The target was a metal-binding protein from Actinomycetota, with the sequence: MTCPCGHDEHRVPTTRDEIVAAMGLRNRLGDLLETVADDSSKWMSVMRCRECGRYWADDSLDSGHATLMFVYPIETGDPQAWLAQAQNVWA

The starting design was an 87-residue minibinder, with the sequence: HVEDISVDEMQELYKTDFIKFLEIMAEKIKADVPNIDEDELDKIVASLIKKVKDGEKSEEVIDELLDELAERLGGKAVNMVYAHGYL

A model of the two together, with the target as the first chain:
Amino acid sequence: MTCPCGHDEHRVPTTRDEIVAAMGLRNRLGDLLETVADDSSKWMSVMRCRECGRYWADDSLDSGHATLMFVYPIETGDPQAWLAQAQNVWA
Amino acid sequence: HVEDISVDEMQELYKTDFIKFLEIMAEKIKADVPNIDEDELDKIVASLIKKVKDGEKSEEVIDELLDELAERLGGKAVNMVYAHGYL
């Protein structure tokens, strides 16, 4: 794997520390990821890496002061269907 | 490394060694917000550390940090502070 997005090197976060790391990852990946499906009712979207075409979830956490966005890799053949069934990992 | 310092440990530093908290928070921001103006961040943090040494309370200095980050460096830096739950 040589893609700069590092899709295989990351996992769905399950702890607060991992979510903070995923926020940093979102900042570093920036415009490499492009939004391809959006669900504003959940504050979630699916993004695609412009280089390798693999998909990422763009998920959210409400800190009380700001909505904090973070990313993690997903595998799907249908981003819109994935998004329709998705749940925020930090509820 | 800043990646070895957990959110819980940062929250403890906020209470027990606020100058260290400011120093490590700056390093976390540099690591996690690409293209941030590191010289500007260093100036902000140095000024705030001086205020802490001059007796300003952490509650007041954290508000100044958030204001300076928002005004001079941007929302990604602000959100890294909020992610650590220091408010």
């Amino acid at each position: 794997m040589t893609c700069p997005c590092g899709h295989d090197e990351h996992r769905v976060p399950t702890t607060r520390d991992e979510i903070v790391a995923a926020m940093g990852l979102r900042n570093r990946l920036g415009d490499l990821l492009e939004t391809v499906a959006d669900d504003s009712s959940k504050w979630m979207s699916v993004m695609r890496c412009r280089e390798c075409g693999r998909y990422w979830a763009d998920d959210s956490l409400d800190s009380g002061h700001a909505t904090l966005m973070f990313v993690y890799p997903i595998e799907t053949g249908d981003p819109q269907a994935w998004l329709a069934q998705a749940q925020n990992v930090w509820a | 490394h800043v990646e070895d310092i957990s959110v819980d440990e940062m929250q403890e530093l906020y209470k027990t060694d606020f100058i260290k908290f400011l120093e490590i928070m700056a390093e976390k921001i540099k690591a996690d917000v690409p293209n941030i103006d590191e010289d500007e961040l260093d100036k902000i943090v140095a000024s705030l550390i001086k205020k802490v040494k001059d007796g300003e309370k952490s509650e007041e200095v954290i508000d100044e940090l958030l204001d300076e980050l928002a005004e001079r460096l941007g929302g990604k830096a602000v959100n890294m502070v909020y992610a650590h739950g220091y408010l």

The site on the target combined a helical stretch (Arg16, Asp17, Ile19, Val20, Met23, Gly24, Asn27 and Arg28) with strand residues Leu61 and Leu68 and loop residues Ser63, His65, Ala66 and Trp90. Initially, Val7 in the binder's first helix lay against target Arg16 and Asp17, while binder Asp32 and Pro34 together covered target Gly24, Asn27 and Arg28. The binder's fifth helix met target Met23, Asn27, His65, Ala66 and Leu68.

All structures and binding changes were computed predictions, and none was measured. Each trial mutated the binder, starting from the best design so far.

The first trial combined Ser6 to Lys with Leu87 to Gln, both in loops. Ser6 had grazed target Asp17, and Leu87 had only brushed target His65. In predicted binding, the pair tied with the starting design. Lys6 settled against target Asp17, whereas Gln87 found no lasting partner. The contacts exchanged were probably too marginal to matter, and neither mutation was kept.

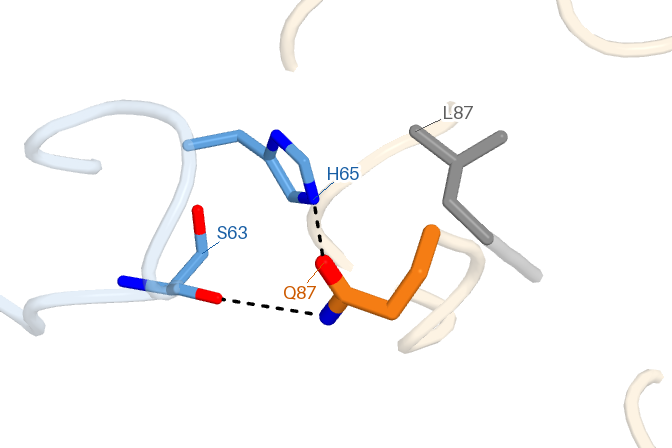
Leu87 to Gln, with the old side chain in gray, the new one in orange, and target Ser63 and His65 in blue. The close-ups each come from a single predicted structure, whose polar contacts are dashed; the text follows the consensus of the predictions, so the two can differ.

The second trial changed Ala31 to Glu in the second helix, where the alanine had just reached target Arg28. Predicted binding after this mutation was greatly reduced. The binder could not be placed on the target with confidence, so no contacts were available to explain the loss. An acid near an arginine was evidently no guarantee of a useful salt bridge, and Ala31 stayed.

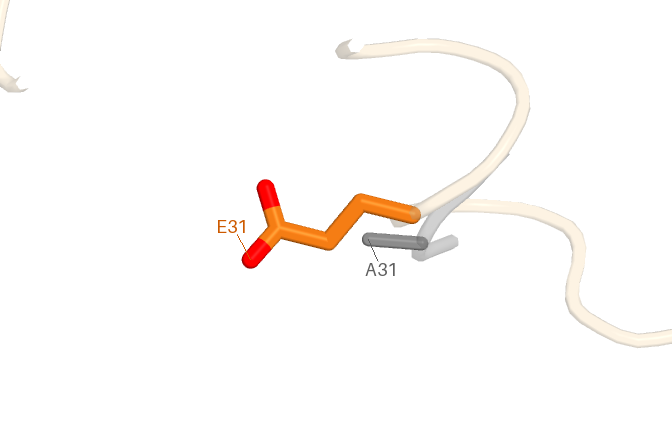
Ala31 to Glu, with no target residue close enough to be drawn.

The third trial changed His84 to Tyr in the fifth helix, where the histidine had made glancing contact with target Val20. In this variant, modelled recognition of the target was better. Tyr84 packed against target Val20, as did binder Val7 and Ala83, and binder Leu87 reached target Ile19. The larger ring probably covered this hydrophobic part of the target helix more fully. The variant became the best design so far.

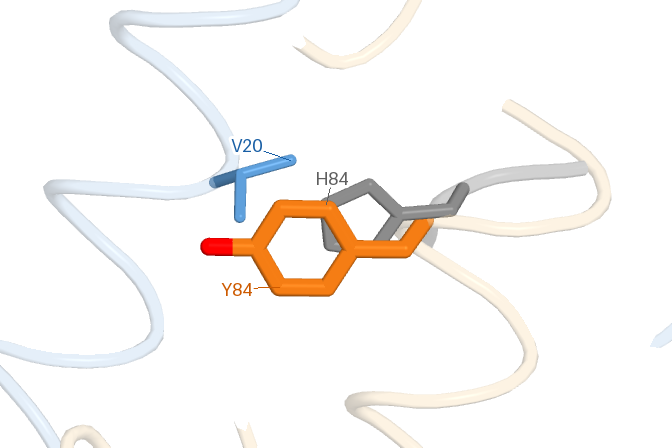
His84 to Tyr, shown with target Val20.

The fourth trial changed Lys43 to Glu, at a third-helix position with no persistent target contact. The variant was expected to bind about as tightly as the best design so far. Glu43 also stayed clear of the target, which probably explained why the charge reversal mattered so little. Lys43 was retained.

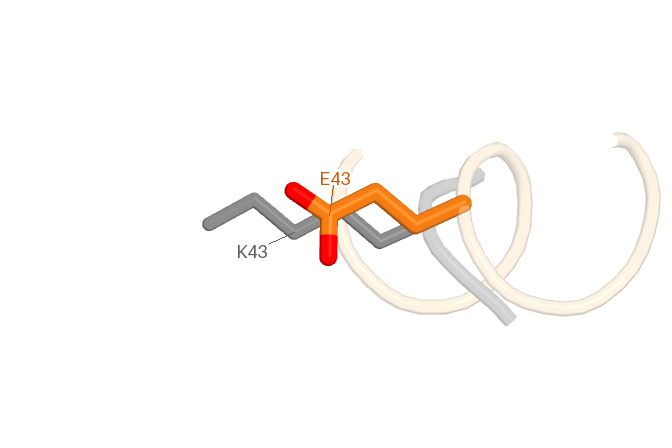
Lys43 to Glu, with no target residue near enough to appear.

The fifth trial combined Asp8 to Lys with Pro34 to Lys. Asp8, in the first helix, had formed a salt bridge with target Arg16, and Pro34, in a loop, had rested on target Asn27 and Arg28. The predicted advantage lay with the best design so far, by a wide margin. No reliable bound arrangement emerged. Placing lysines near target arginines may have caused repulsion, and the loop may have lost its shape, but the effects could not be separated. Both mutations were discarded.

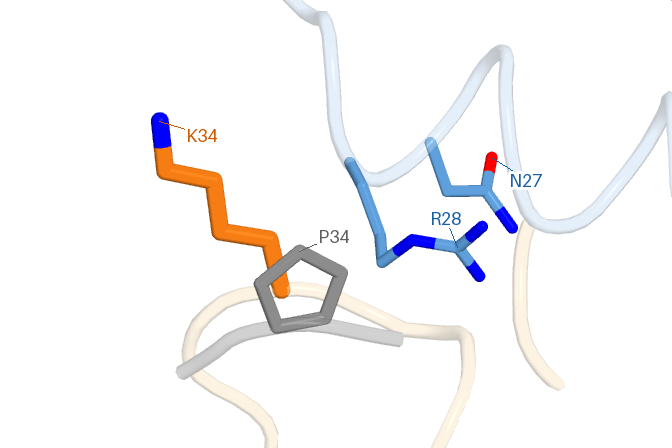
Pro34 to Lys, shown with target Asn27 and Arg28.

The sixth trial changed Tyr86 to His in the fifth helix, where the tyrosine had lain against target His65. Computed binding after the mutation was reduced. His86 still met target His65, but binder Val7, Asp8 and Leu87 lost their respective contacts with target Val20, Arg16 and Ile19. The larger tyrosine may therefore have helped to seat the binder as a whole, and it was kept.

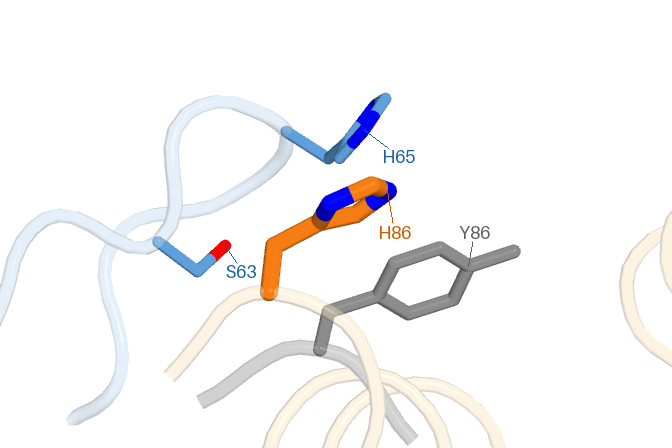
Tyr86 to His, shown with target Ser63 and His65.

The seventh trial changed Gly85 to Leu, at a fifth-helix position that had not engaged the target consistently. Recognition of the target was predicted to be better in this variant. Leu85 made no regular target contact either, and binder Ala83 lost its packing against target Val20, so the contacts did not explain the gain. Leucine favors a helix far more than glycine does and may have steadied this segment. The mutation was carried forward alongside Tyr84.

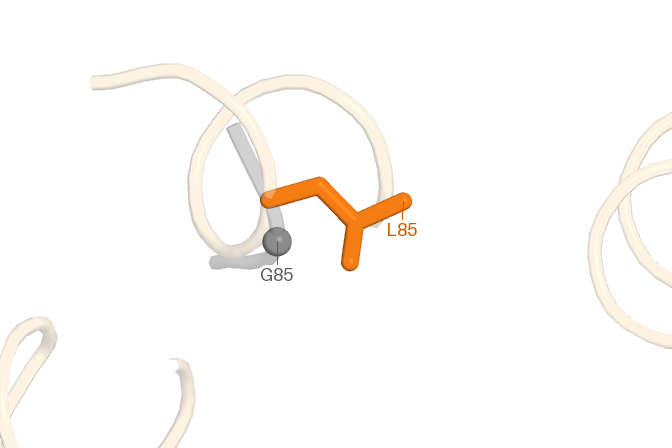
Gly85 to Leu, with no target residue within drawing range.

The eighth trial changed Tyr14 to Phe in the first helix, where the tyrosine had no stable partner on the target. The variant was modelled to bind about as tightly as the best design so far. Phe14 likewise remained outside the interface, suggesting that the hydroxyl group contributed little to binding. The mutation was not adopted.

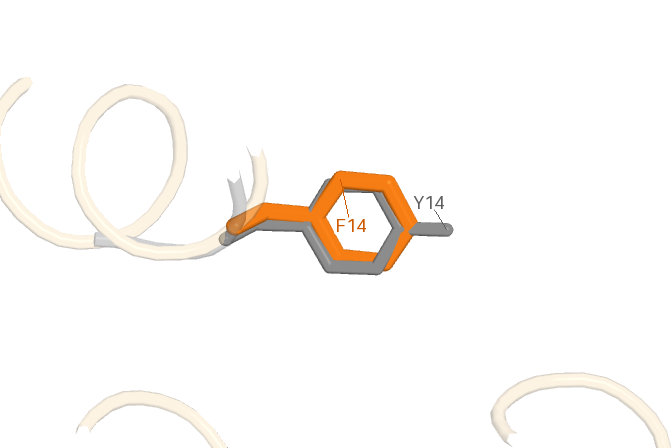
Tyr14 to Phe, with no target residue close enough to show.

The ninth trial changed Leu87 to Gln alone. By then, this terminal leucine was nestled against target Arg16, Ile19 and Leu61. In predicted binding, the advantage went to the best design so far. Gln87 only skimmed target Arg16. Binder Tyr86 left target His65 for packing and a backbone hydrogen bond with target Arg16, which lost its salt bridge to binder Asp8, while binder Ala83 regained target Val20. A polar amide probably suited the hydrophobic patch poorly, so Leu87 stayed. The same mutation may have been tolerated in the first trial because the leucine had not yet occupied that patch.

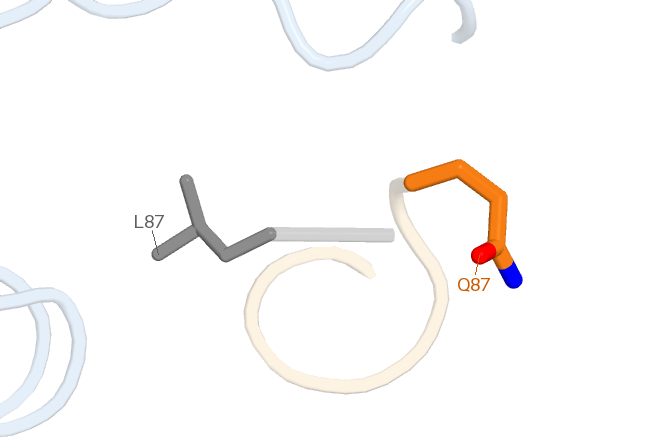
Leu87 to Gln, with the old binder superimposed on the new pose and no target residue close enough to be drawn.

The tenth trial combined Asp8 to Glu with Pro34 to Lys. Asp8 had paired with target Arg16, and Pro34 had lain across target Asn27 and Arg28. Predicted binding after these mutations was sharply reduced. Glu8 scarcely reached target Arg16, which gained a hydrogen bond with binder Gln11. Lys34 packed only against target Arg28, and binder Asp32 lost its backbone hydrogen bond to target Asn27. Keeping an acid at position 8 was thus insufficient, although either mutation could have contributed to the loss. Neither was kept.

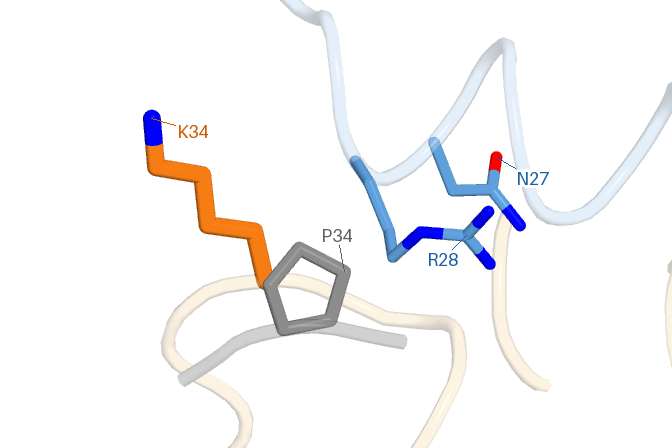
Pro34 to Lys, drawn alongside target Asn27 and Arg28.

The eleventh trial changed Pro34 to Asp alone, again replacing the ring that sat on target Asn27 and Arg28. In this variant, modelled recognition was much poorer. Asp34 retained packing with target Arg28 but not with target Asn27. Because even a charge complementary to the arginine failed, the position probably depended on proline's compact shape and restricted backbone. Pro34 remained.

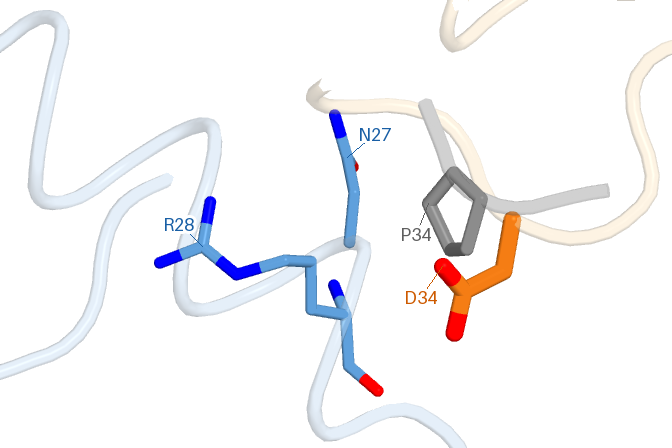
Pro34 to Asp, shown with target Asn27 and Arg28.

The twelfth trial combined Ala31 to Gly with Tyr82 to Val. Ala31 had lightly touched target Arg28, and Tyr82, in the fifth helix, had covered target His65 and Ala66. The variant was expected to bind about as tightly as the best design so far. Gly31 had no lasting target contact, while Val82 packed against target Leu68. One packing contact may have compensated for another, although neither mutation was examined alone. The pair was not carried forward.

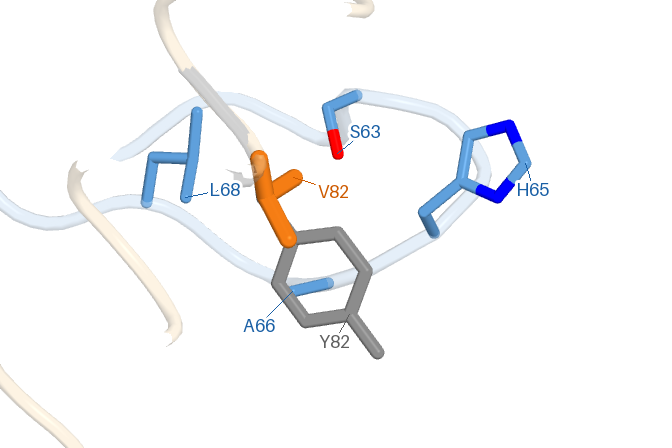
Tyr82 to Val, shown with target Ser63, His65, Ala66 and Leu68.

The thirteenth trial combined Val7 to Leu with Leu48 to Lys. Val7 had packed against target Arg16 and Asp17, with a backbone hydrogen bond to the latter, whereas Leu48, in the third helix, had lain outside the interface. The advantage in predicted binding went to the variant. Leu7 kept the hydrogen bond and packed against target Arg16 and Val20, while Lys48 made no sustained target contact. The longer leucine may have fitted the nonpolar surface better, but this trial alone could not assign credit. Both mutations entered the best design so far.

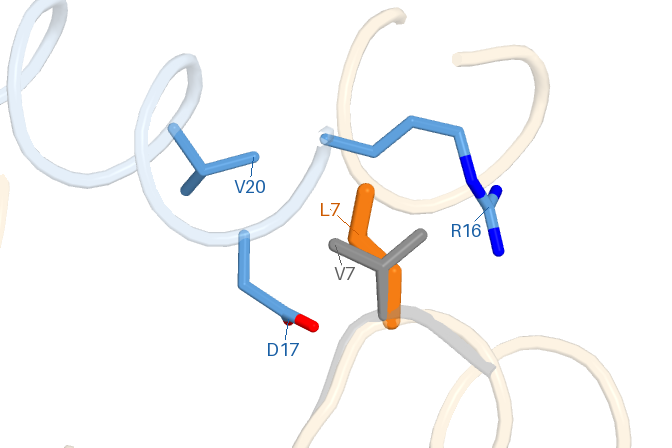
Val7 to Leu, shown with target Arg16, Asp17 and Val20.

The fourteenth trial changed Leu7 to Val, leaving Lys48 in place. Leu7 had rested on target Arg16 and Val20, with a backbone hydrogen bond to target Asp17. Computed binding after the reversal was reduced. Val7 still contacted these residues, and binder Asp32 gained packing against target Gly24, but binder Leu87 lost a backbone hydrogen bond to target Arg16. The comparison isolated a benefit of leucine in this background, perhaps through the way it seated neighboring parts of the binder. Leu7 was retained.

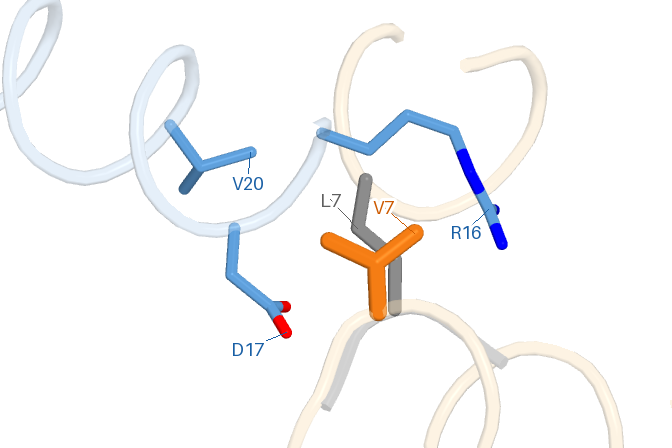
Leu7 to Val, shown with target Arg16, Asp17 and Val20.

The fifteenth trial changed Asp32 to Pro in the second helix, where the aspartate had made a backbone hydrogen bond to target Asn27. Predicted recognition of the target was far poorer in this variant. The hydrogen bond persisted, so the contacts offered no explanation. Proline lacks an amide hydrogen and constrains the backbone, and it may have strained the end of the helix. The mutation was rejected.

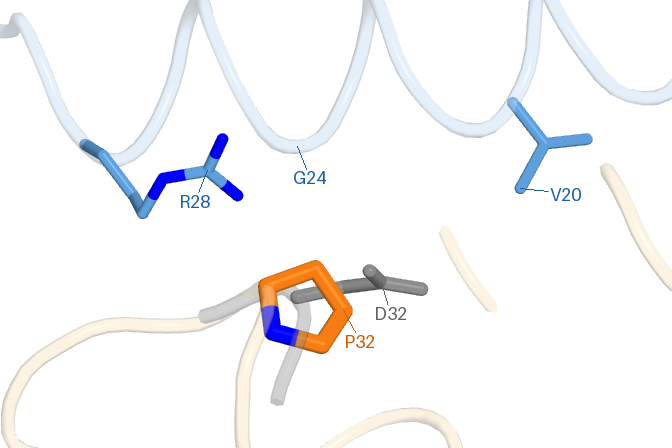
Asp32 to Pro, shown with target Val20, Gly24 and Arg28.

The sixteenth trial changed Val33 to Asn, at a loop position that had only grazed target Asn27. The variant was predicted to bind less tightly than the best design so far. Asn33 packed against target Asn27 and hydrogen-bonded to it. Binder Asp32 and Met80 gained contact with target Gly24, and Asp32 formed a salt bridge with target Arg28. However, target Asn27 lost both its backbone hydrogen bond with binder Asp32 and its packing with binder Pro34. The new interactions apparently did not repay the loss of the original arrangement, and Val33 stayed.

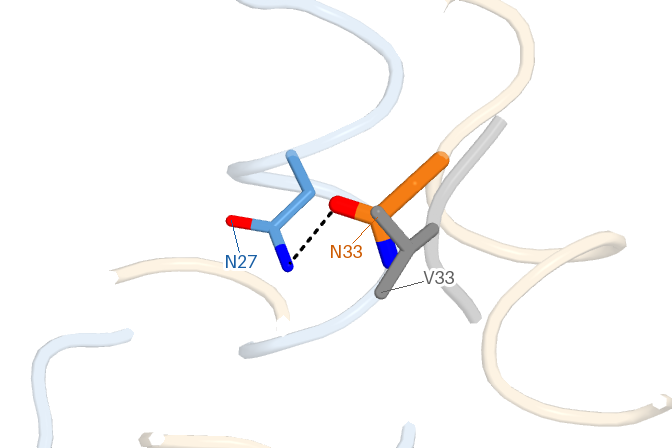
Val33 to Asn, shown with target Asn27.

The seventeenth trial combined Pro34 to Asp with Leu87 to Phe. Pro34 had covered target Asn27 and Arg28, while Leu87 had lain against target Arg16, Ile19 and Leu61, with a backbone hydrogen bond to that Arg16. The best design so far held a large predicted advantage. Phe87 kept the leucine's contacts and also reached target Val20, Leu68 and Trp90, but Asp34 hardly met the proline's former partners. Binder Asp32 exchanged its bond to target Asn27 for packing against target Gly24 and a salt bridge with target Arg28. Binder Ala83 replaced Asn79 against target Leu68, and binder Met80 left target Met23. Since Asp34 alone had been very damaging, it was the likelier cause, and the value of Phe87 remained unresolved. Both were dropped.

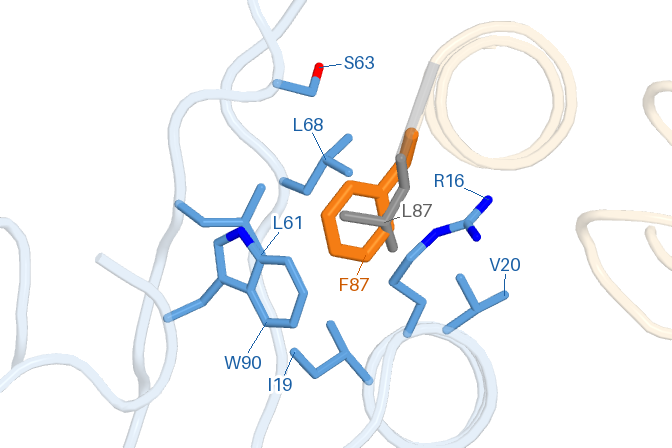
Leu87 to Phe, shown with target Arg16, Ile19, Val20, Leu61, Ser63, Leu68 and Trp90.

The eighteenth trial changed Asp32 to Phe, replacing the residue with the backbone hydrogen bond to target Asn27. Predicted binding after the mutation was essentially unchanged. Phe32 kept that bond and packed against target Val20 and Gly24, but binder Leu7 lost target Val20 and binder Leu87 lost its backbone hydrogen bond to target Arg16. Gains and losses may have cancelled, and Asp32 was retained.

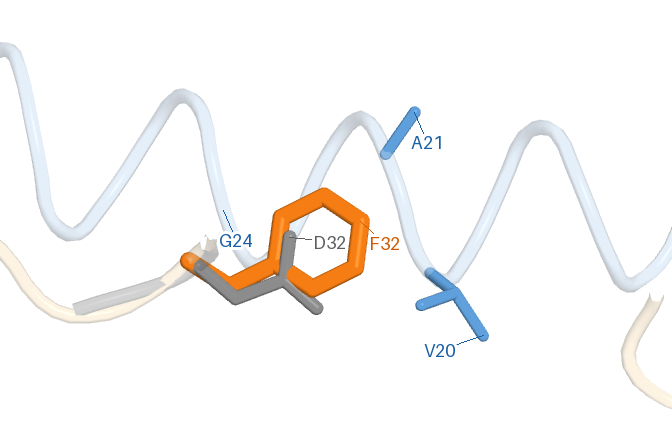
Asp32 to Phe, shown with target Val20, Ala21 and Gly24.

The best design overall came from the thirteenth trial and carried Val7 to Leu, Leu48 to Lys, His84 to Tyr and Gly85 to Leu. It was predicted to bind far better than the starting design, and its interface was modelled with confidence. Its sequence was: HVEDISLDEMQELYKTDFIKFLEIMAEKIKADVPNIDEDELDKIVASKIKKVKDGEKSEEVIDELLDELAERLGGKAVNMVYAYLYL

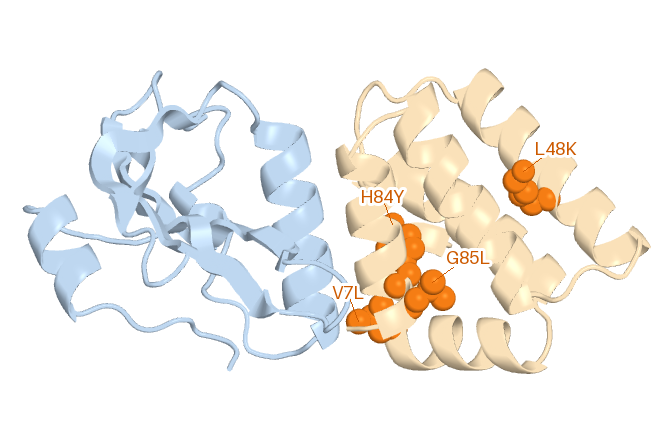
The whole final complex, with the target in pale blue, the binder in pale orange, and the side chains that differ from the start as orange spheres.

Overall, the predictions favored hydrophobic coverage of target Ile19, Val20 and Leu61, supplied by leucine rather than valine at binder position 7, tyrosine rather than histidine at 84, and leucine rather than glutamine at 87. Binder Asp8 and Gln11 provided polar partners for target Arg16. Along the fifth helix, binder Met80 and Ala83 covered target Met23, and binder Lys76 and Asn79 met target Asn27 and Leu68, respectively, although these positions were never varied. Beside target His65, tyrosine was preferred to histidine at binder position 86, whereas position 82 appeared more tolerant. Leucine was favored over glycine at 85, possibly for helix stability.

At target Asn27 and Arg28, the predictions favored keeping binder Pro34, Val33 and the backbone hydrogen bond from position 32, where either aspartate or phenylalanine served. They argued against charged replacements for Pro34, proline at 32 and glutamate at 31, and against new polar contacts gained at the expense of this loop's original fit.